Biochemist: The target is an HVO-2833 C-terminal domain-containing protein from Methanosarcina mazei, possibly just one domain of it. The site is mainly a helical face, and the binder is a 76-residue minibinder.

Target: MIKENNRFLRSNRHALFEDFVDNYYKYKANTNLRAISQNGLLIWQRGPEFLFKAENLNAGLESDLENKIHPTAINIFSKYGLDVITDMDYYFFSKKPLCEEEFFVHTILIDPYSPIYNSYALALAPKLGSKNFIKYAAYYDIEAHVRTLLEYIDKKEKTSDFVLPWKEYQELLESLV

Starting binder: GRYRIKKEFLKEVLEDLEKDEFDEHSDQLKKIIKKYLDDDDDVILSDEDEQILRSNSKNFTKKRKKQMGDSDFKKR

A model of the two together, with the target as the first chain:
């Protein structure tokens, strides 16, 4: 009886710690982002890691902050021969360096309901050396979304509202090279 | 899944708190976090410990809202 009461109370205590950590890192992400860029905008977050966009970064960043800022998404497209014009630069804040699959996932996270950003991610995917996309999609909680995009590529037809008609996608691909 | 917080996130919070001397309840909060990291299935929190967690969570929410300002709400 007392043991079952403690088990119920421990379940509530897991929720207390989850709420605390969530609010802590939401606050810390905003604090860190303000230190990194006066015009930075938060796109996605989990714990200490977050995706953001900015027009520019602050000058003279501390080494500890600068070492955690990783260009990603559209920012790395030119390294893969893709020419995409954007009004902002995209970065991921993390202690760990990025895997190539994360470039793909982060491009989708910019706007998962945009046919254009989904198409940019799909254009990048075949150019990456590592293709464990479902693994990283699961890590970022977008596994079902990415499976839908892969089905679209396989069927070569519009399967949802967040992809382009196939012919328009092919035209977009031609414009990126 | 989402049932349990990742211990890595809590360990990182503990590291941050050890660097940040200005957190008002830092010593008590560190102790509470260490209890959870030692045995998250059997952690026992007093009413005071629970109040400390809730109070700090609320304070971070307030600080975040102050940082964001009114113009940031329009971007959501």
């Amino acid at each position: 009886m007392i043991k079952e009461n403690n088990r119920f109370l421990r379940s509530n205590r897991h929720a207390l710690f989850e709420d605390f950590v969530d609010n802590y890192y939401k606050y810390k992400a905003n604090t860190n982002l303000r230190a990194i860029s006066q015009n930075g905008l938060l796109i996605w977050q989990r714990g200490p890691e977050f995706l953001f966009k900015a027009e520019n970064l602050n000058a003279g960043l501390e080494s500890d902050l600068e070492n955690k800022i990783h260009p990603t998404a559209i920012n790395i497209f030119s390294k893969y021969g893709l020419d995409v014009i954007t009004d902002m630069d995209y970065y991921f804040f993390s202690k760990k360096p990025l895997c190539e699959e994360e470039f793909f996932v982060h491009t989708i996270l910019i706007d998962p309901y945009s046919p254009i950003y989904n198409s940019y991610a799909l254009a990048l995917a075949p150019k990456l050396g590592s293709k464990n996309f479902i693994k990283y999609a699961a890590y970022y909680d977008i596994e079902a979304h990415v499976r839908t995009l892969l089905e679209y590529i396989d069927k070569k037809e519009k399967t949802s509202d967040f992809v382009l008609p196939w012919k328009e996608y092919q035209e977009l691909l031609e414009s990126l090279v | 899944g989402r049932y349990r917080i990742k211990k890595e996130f809590l360990k990182e919070v503990l590291e941050d708190l050890e660097k940040d001397e200005f957190d008002e309840h830092s010593d008590q909060l560190k102790k509470i976090i260490k209890k959870y990291l030692d045995d998250d299935d059997d952690v026992i929190l007093s009413d005071e410990d629970e109040q400390i967690l809730r109070s700090n969570s609320k304070n971070f929410t307030k600080k975040r809202k102050k940082q964001m300002g009114d113009s940031d709400f329009k971007k959501r």

Structural biologist: All structures and outcomes here are computed, and none has experimental support. Initially, the binder's three helices surround target Phe17, Phe20, Val21 and Tyr24.

Biochemist: Is there any binding benefit from Arg4Ile/Ser57Gln in the first round?

Structural biologist: No predicted benefit or harm, so we keep the starting binder as the working design. Position 4 contributes little either way. The longer Gln57 loses serine's hydrogen bonds to target Asp19 and Asn23, while new contacts elsewhere may compensate.

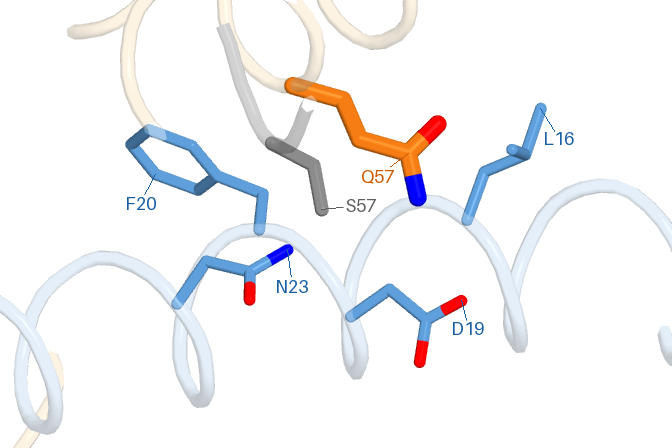
Ser57Gln beside target Leu16, Asp19, Phe20 and Asn23, with the old side chain gray, the new orange and target residues blue. Each close-up shows one of several predicted models, with close polar atoms joined by dashes; the description keeps to bonds found in a majority of the models.

Biochemist: Should I prioritize Tyr3Leu/Asp16Val/Ile32Phe/Tyr36Thr?

Structural biologist: No, predicted binding falls sharply. Originally, Tyr3 and Tyr36 contact target His14, Ile32 and Tyr36 cover target Phe17, and Asp16 hydrogen-bonds to target Tyr24. The variant has no reliable placement, so its contacts are unknown.

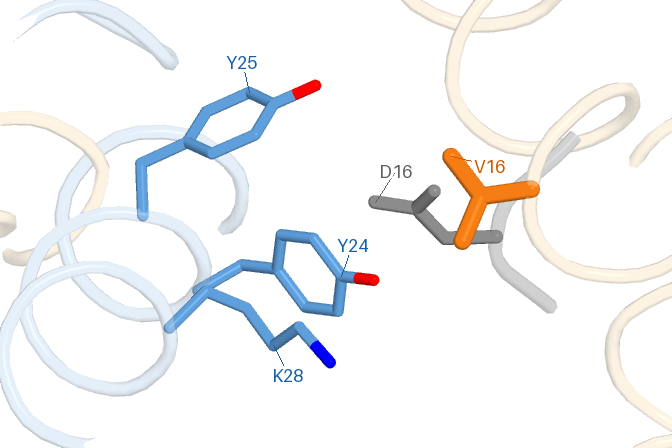
Asp16Val, overlaid on the earlier pose, near target Tyr24, Tyr25 and Lys28.

Biochemist: What does Phe9Tyr do to the strength of the complex?

Structural biologist: It strengthens the modelled complex and enters the working design. This first-helix ring keeps its contacts with target Arg46, Gly47 and Pro48 and its backbone hydrogen bond to target Tyr25. It now also rests against Tyr25, suggesting a snugger fit.

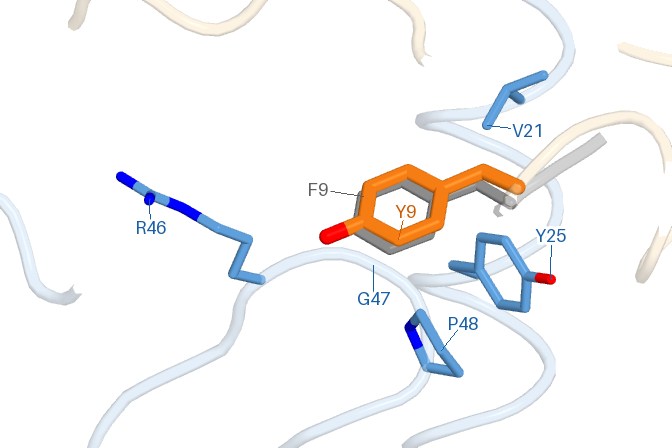
Phe9Tyr among target Val21, Tyr25, Arg46, Gly47 and Pro48.

Biochemist: Is Arg4Tyr worse at binding than the working design?

Structural biologist: No, they're predicted to be comparable, and Arg4 stays. Arginine only grazes target Glu18, and tyrosine finds no lasting partner.

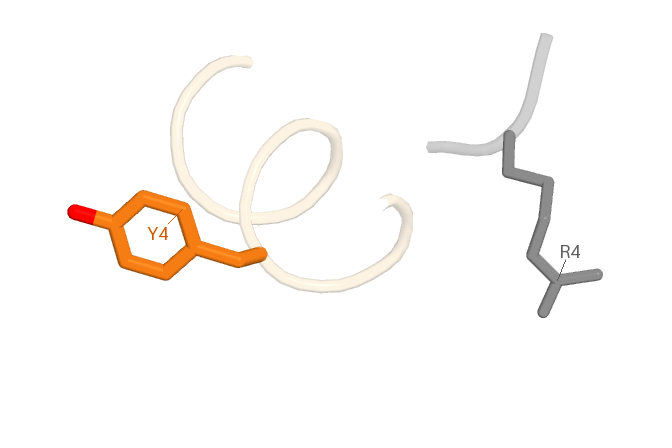
Arg4Tyr, with the old binder overlaid on the new pose and no target residue close enough to draw.

Biochemist: Any benefit from Phe60Tyr/Arg64Tyr?

Structural biologist: Yes, a predicted benefit, and both carry forward. On the third helix, position 60 still meets target Phe20, Asn23, Tyr24 and Tyr27, and position 64 still meets target Lys26, Tyr27 and Asn30. Tyrosines may suit this partly aromatic, partly polar surface, but neither change is isolated.

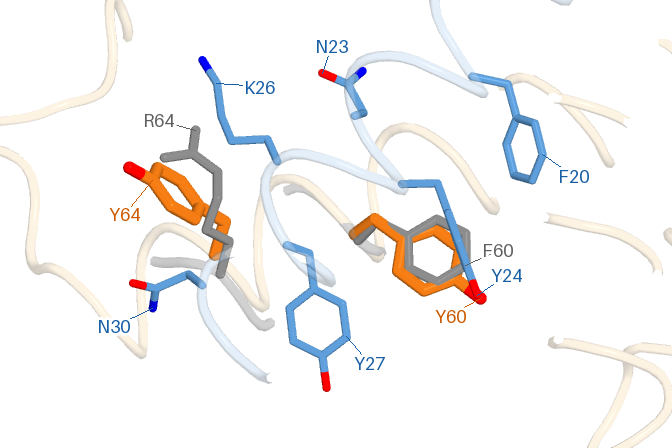
Phe60Tyr/Arg64Tyr along target Phe20, Asn23, Tyr24, Lys26, Tyr27 and Asn30.

Biochemist: Would you prioritize Tyr3Phe/Tyr9Trp/Leu53Phe/Lys63Met?

Structural biologist: No, expected binding drops steeply. Phe3 slips off target His14, and Trp9 loses target Val21. Phe53 and Met63 keep their predecessors' partners. The bulkier rings may fit poorly, though these modest contact losses don't fully explain the drop.

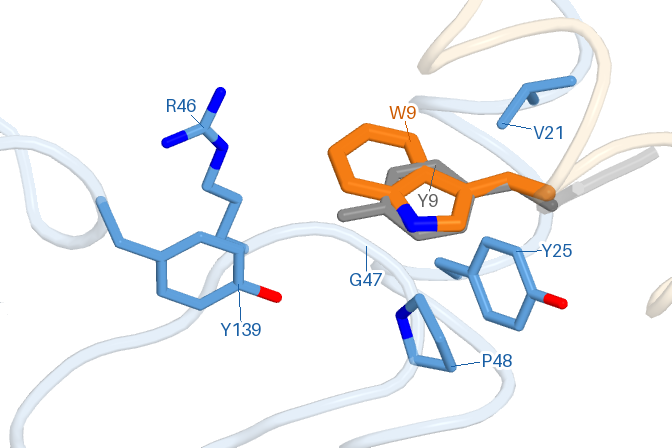
Tyr9Trp near target Val21, Tyr25, Arg46, Gly47, Pro48 and Tyr139.

Biochemist: How does Tyr3Leu/Asp40Gly/Asp41Pro/Lys63Met affect the complex's strength?

Structural biologist: Nothing notable is predicted, so we don't adopt it. Leu3 gives up target His14, the two loop aspartates have little contact to lose, and Met63 lies against target Tyr27 as lysine does. Tyr3Leu and Lys63Met therefore seem unlikely to explain the earlier drops alone.

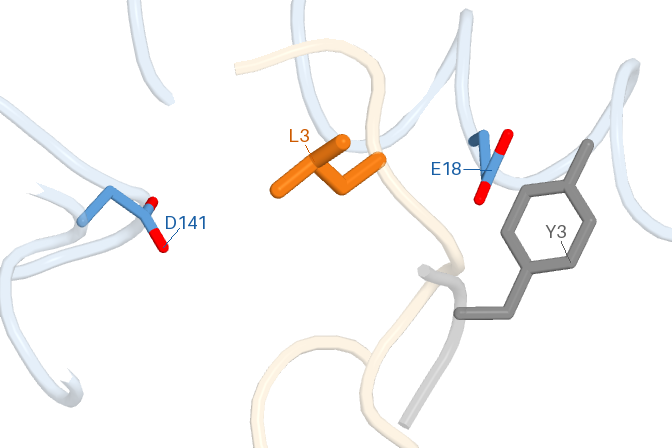
Tyr3Leu near target Glu18 and Asp141, with the old binder overlaid on the new pose.

Biochemist: Does Leu29Tyr/Lys63Glu bind worse than the working design?

Structural biologist: Yes, far worse in the prediction, with no dependable bound arrangement. Leu29, on the second helix, normally touches target Phe20, and Lys63 touches target Tyr27. Crowding by tyrosine or the charge reversal could be responsible.

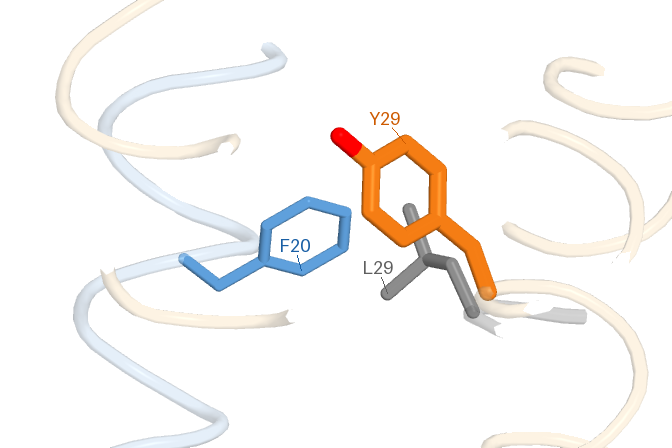
Leu29Tyr beside target Phe20.

Biochemist: Does Ile5Glu/Val13Ile/Ile44Glu/Thr61Gln bring any benefit?

Structural biologist: Yes, a predicted gain, and all four join the working design. Ile13, slightly larger than valine, adds target Val21 to its contacts with Phe20, Tyr24 and Tyr25. Glu44, in a loop, forms a salt bridge with target Arg13. Those gains may outweigh lost hydrogen bonds, including Thr61's to target Asn23. Position 5 has no stable contact before or after.

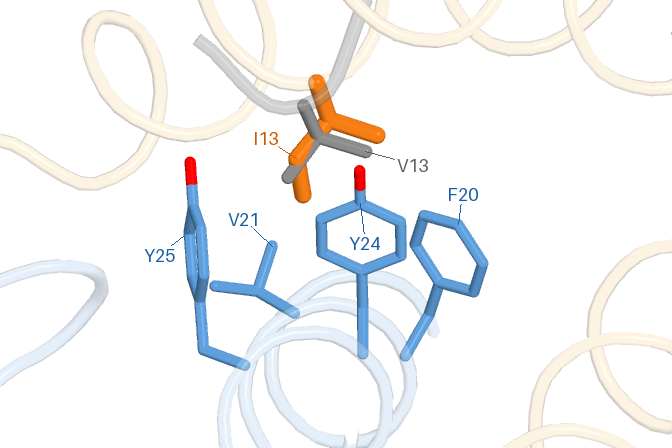
Val13Ile against target Phe20, Val21, Tyr24 and Tyr25.

Biochemist: Should Arg2His/Asp41Gln/Glu50Ile/Leu53Trp be a priority?

Structural biologist: No, predicted binding falls. His2 loses arginine's salt bridges to target Glu49 and Glu102, Gln41 loses a hydrogen bond to target His14, and Ile50 largely leaves target Leu16. Trp53 keeps leucine's partners and hydrogen-bonds to that Leu16's backbone, but binder Ile32 comes off target Phe17, possibly through crowding.

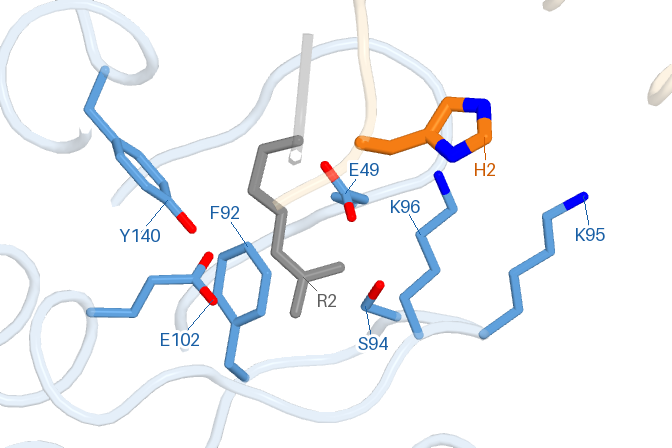
Arg2His near target Glu49, Ser94, Lys95 and Glu102.

Biochemist: What does Arg2Lys/Lys6Leu/Asp16Glu/Arg54Gln do to the complex?

Structural biologist: It's predicted to strengthen it, and this becomes the working design. Lys6 touches only target Glu18, whereas Leu6 also reaches the hydrophobic Phe17 and Val21, a plausible source of the gain. Binder Glu5 now pairs with target Arg46, and Gln54 keeps target Leu16. Lys2 loses arginine's salt bridges and Glu16 the hydrogen bond to target Tyr24, so those look dispensable.

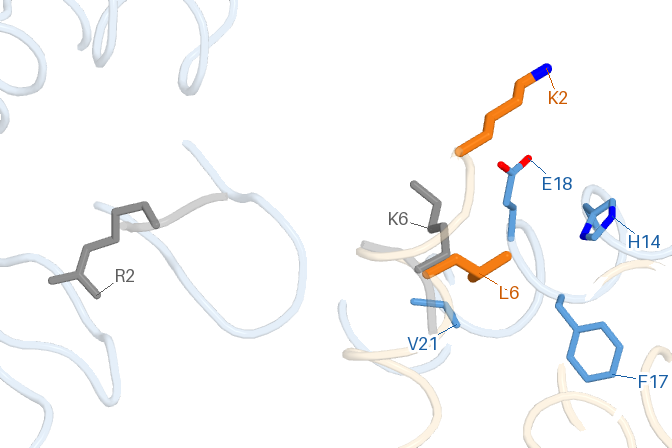
Arg2Lys/Lys6Leu with target His14, Phe17, Glu18 and Val21, the old binder overlaid on the new pose.

Biochemist: Is Leu6Phe/Tyr9Glu a worse binder than that?

Structural biologist: Yes, it's predicted to be worse. Phe6 keeps leucine's partners. Glu9 retains target Val21, Tyr25 and Pro48 but loses Gly47. Putting a charge where a ring covers a largely nonpolar patch may be costly, though Phe6 could contribute.

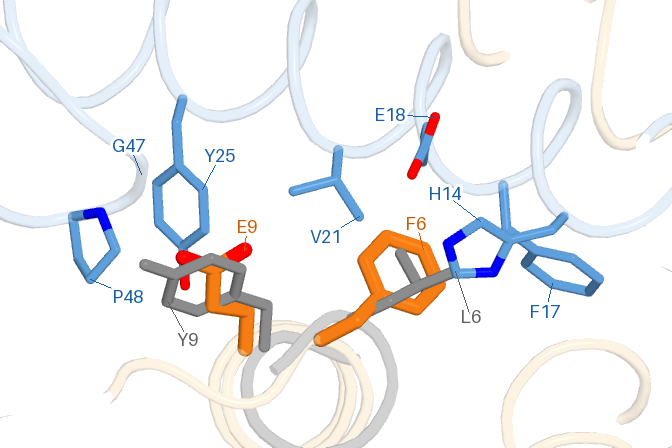
Leu6Phe/Tyr9Glu near target Phe17, Val21, Tyr25, Gly47 and Pro48.

Biochemist: Is anything gained from Asp41Glu/Val43Leu?

Structural biologist: Neither benefit nor harm is predicted, so the working design stands. Both loop positions hold target Arg13 through backbone hydrogen bonds, which may explain the tolerance. Leu43 adds some packing there, while binder Glu12 loses its hydrogen bond to target Tyr25.

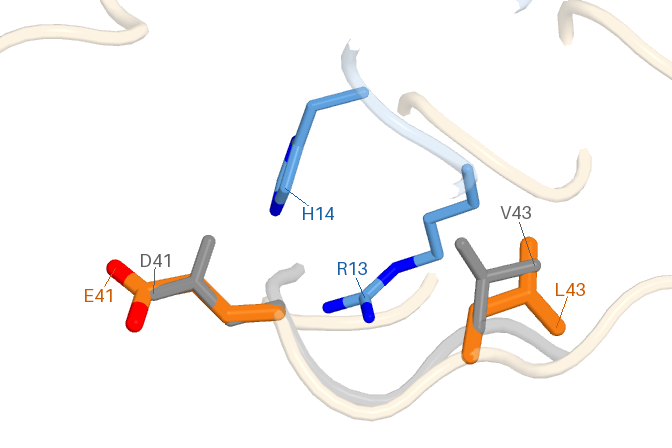
Asp41Glu/Val43Leu beside target Arg13 and His14.

Biochemist: Should I put Tyr3Trp/Gln61Glu high on my list?

Structural biologist: There's no particular reason; expected binding is about the same, and we leave it out. Trp3 extends from target His14 to Glu18, and Glu61 sits against target Asn23 as glutamine does.

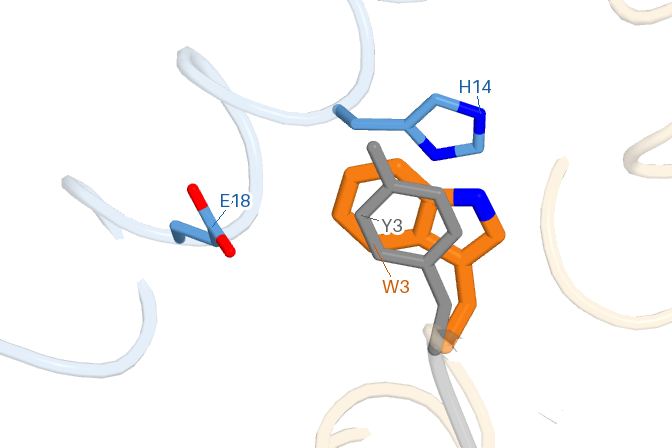
Tyr3Trp beside target His14 and Glu18.

Biochemist: What happens to the complex with Leu6Phe/Tyr36Leu/Val43Ile/Gln61Ile?

Structural biologist: It weakens in the model. Leu36 keeps target Phe17 but, lacking a hydroxyl, loses the hydrogen bond to His14. Ile43 trades its backbone bond to target Arg13 for contact with Phe17, Ile61 adds target Lys26, and Phe6 again keeps leucine's partners. The lost polar contacts may matter, although Phe6 has now appeared in two weaker variants.

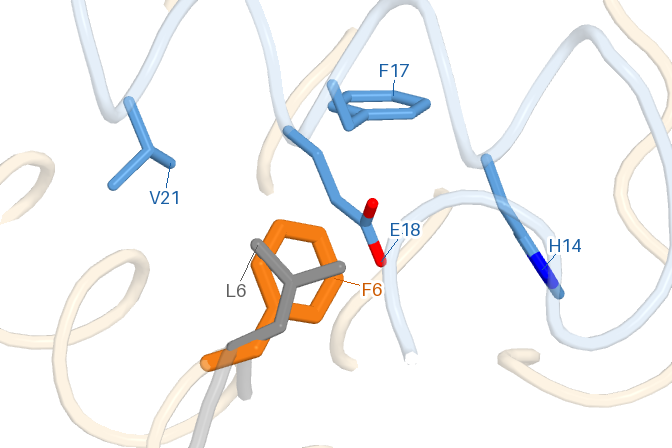
Leu6Phe against target His14, Phe17, Glu18 and Val21.

Biochemist: Which design comes out best overall?

Structural biologist: The one carrying Arg2Lys/Ile5Glu/Lys6Leu/Phe9Tyr/Val13Ile/Asp16Glu/Ile44Glu/Arg54Gln/Phe60Tyr/Thr61Gln/Arg64Tyr. It is confidently modelled and predicted to bind far better than the start.

Final binder: GKYRELKEYLKEILEELEKDEFDEHSDQLKKIIKKYLDDDDDVELSDEDEQILQSNSKNYQKKYKKQMGDSDFKKR

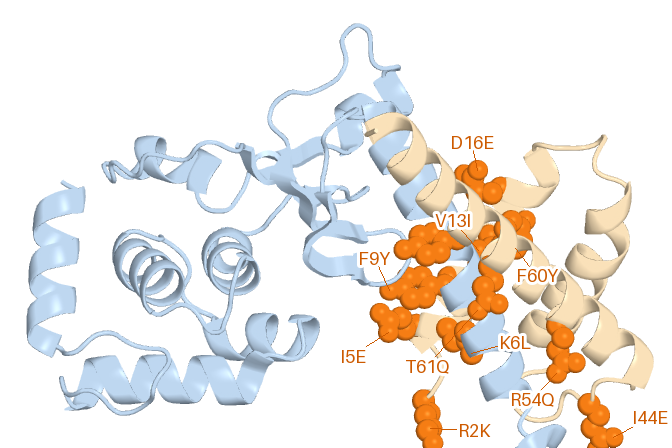
The final complex, with the target pale blue, the binder pale orange and the changed side chains as orange spheres.

Biochemist: So what does this target want from a binder?

Structural biologist: The predictions favor aliphatic side chains at binder positions 6, 10, 13, 29, 32, 33 and 53, covering target Phe17, Phe20 and Val21. Around that core they favor tyrosines: position 9 between target Tyr25 and Pro48, position 36 against target His14, and positions 60 and 64 beside target Tyr27. Binder Glu5 and Glu12 complement target Arg46 and Lys95, and the loop backbone at 41 and 43 holds target Arg13. Binder positions 3, 4 and 61 seem more forgiving.

They argue against large rings at binder positions 6, 29, 32 and 53, and against replacing Tyr9 or Tyr36. Those cautions come from combined changes, so each remains an inference. Only Phe9Tyr shows a predicted benefit on its own.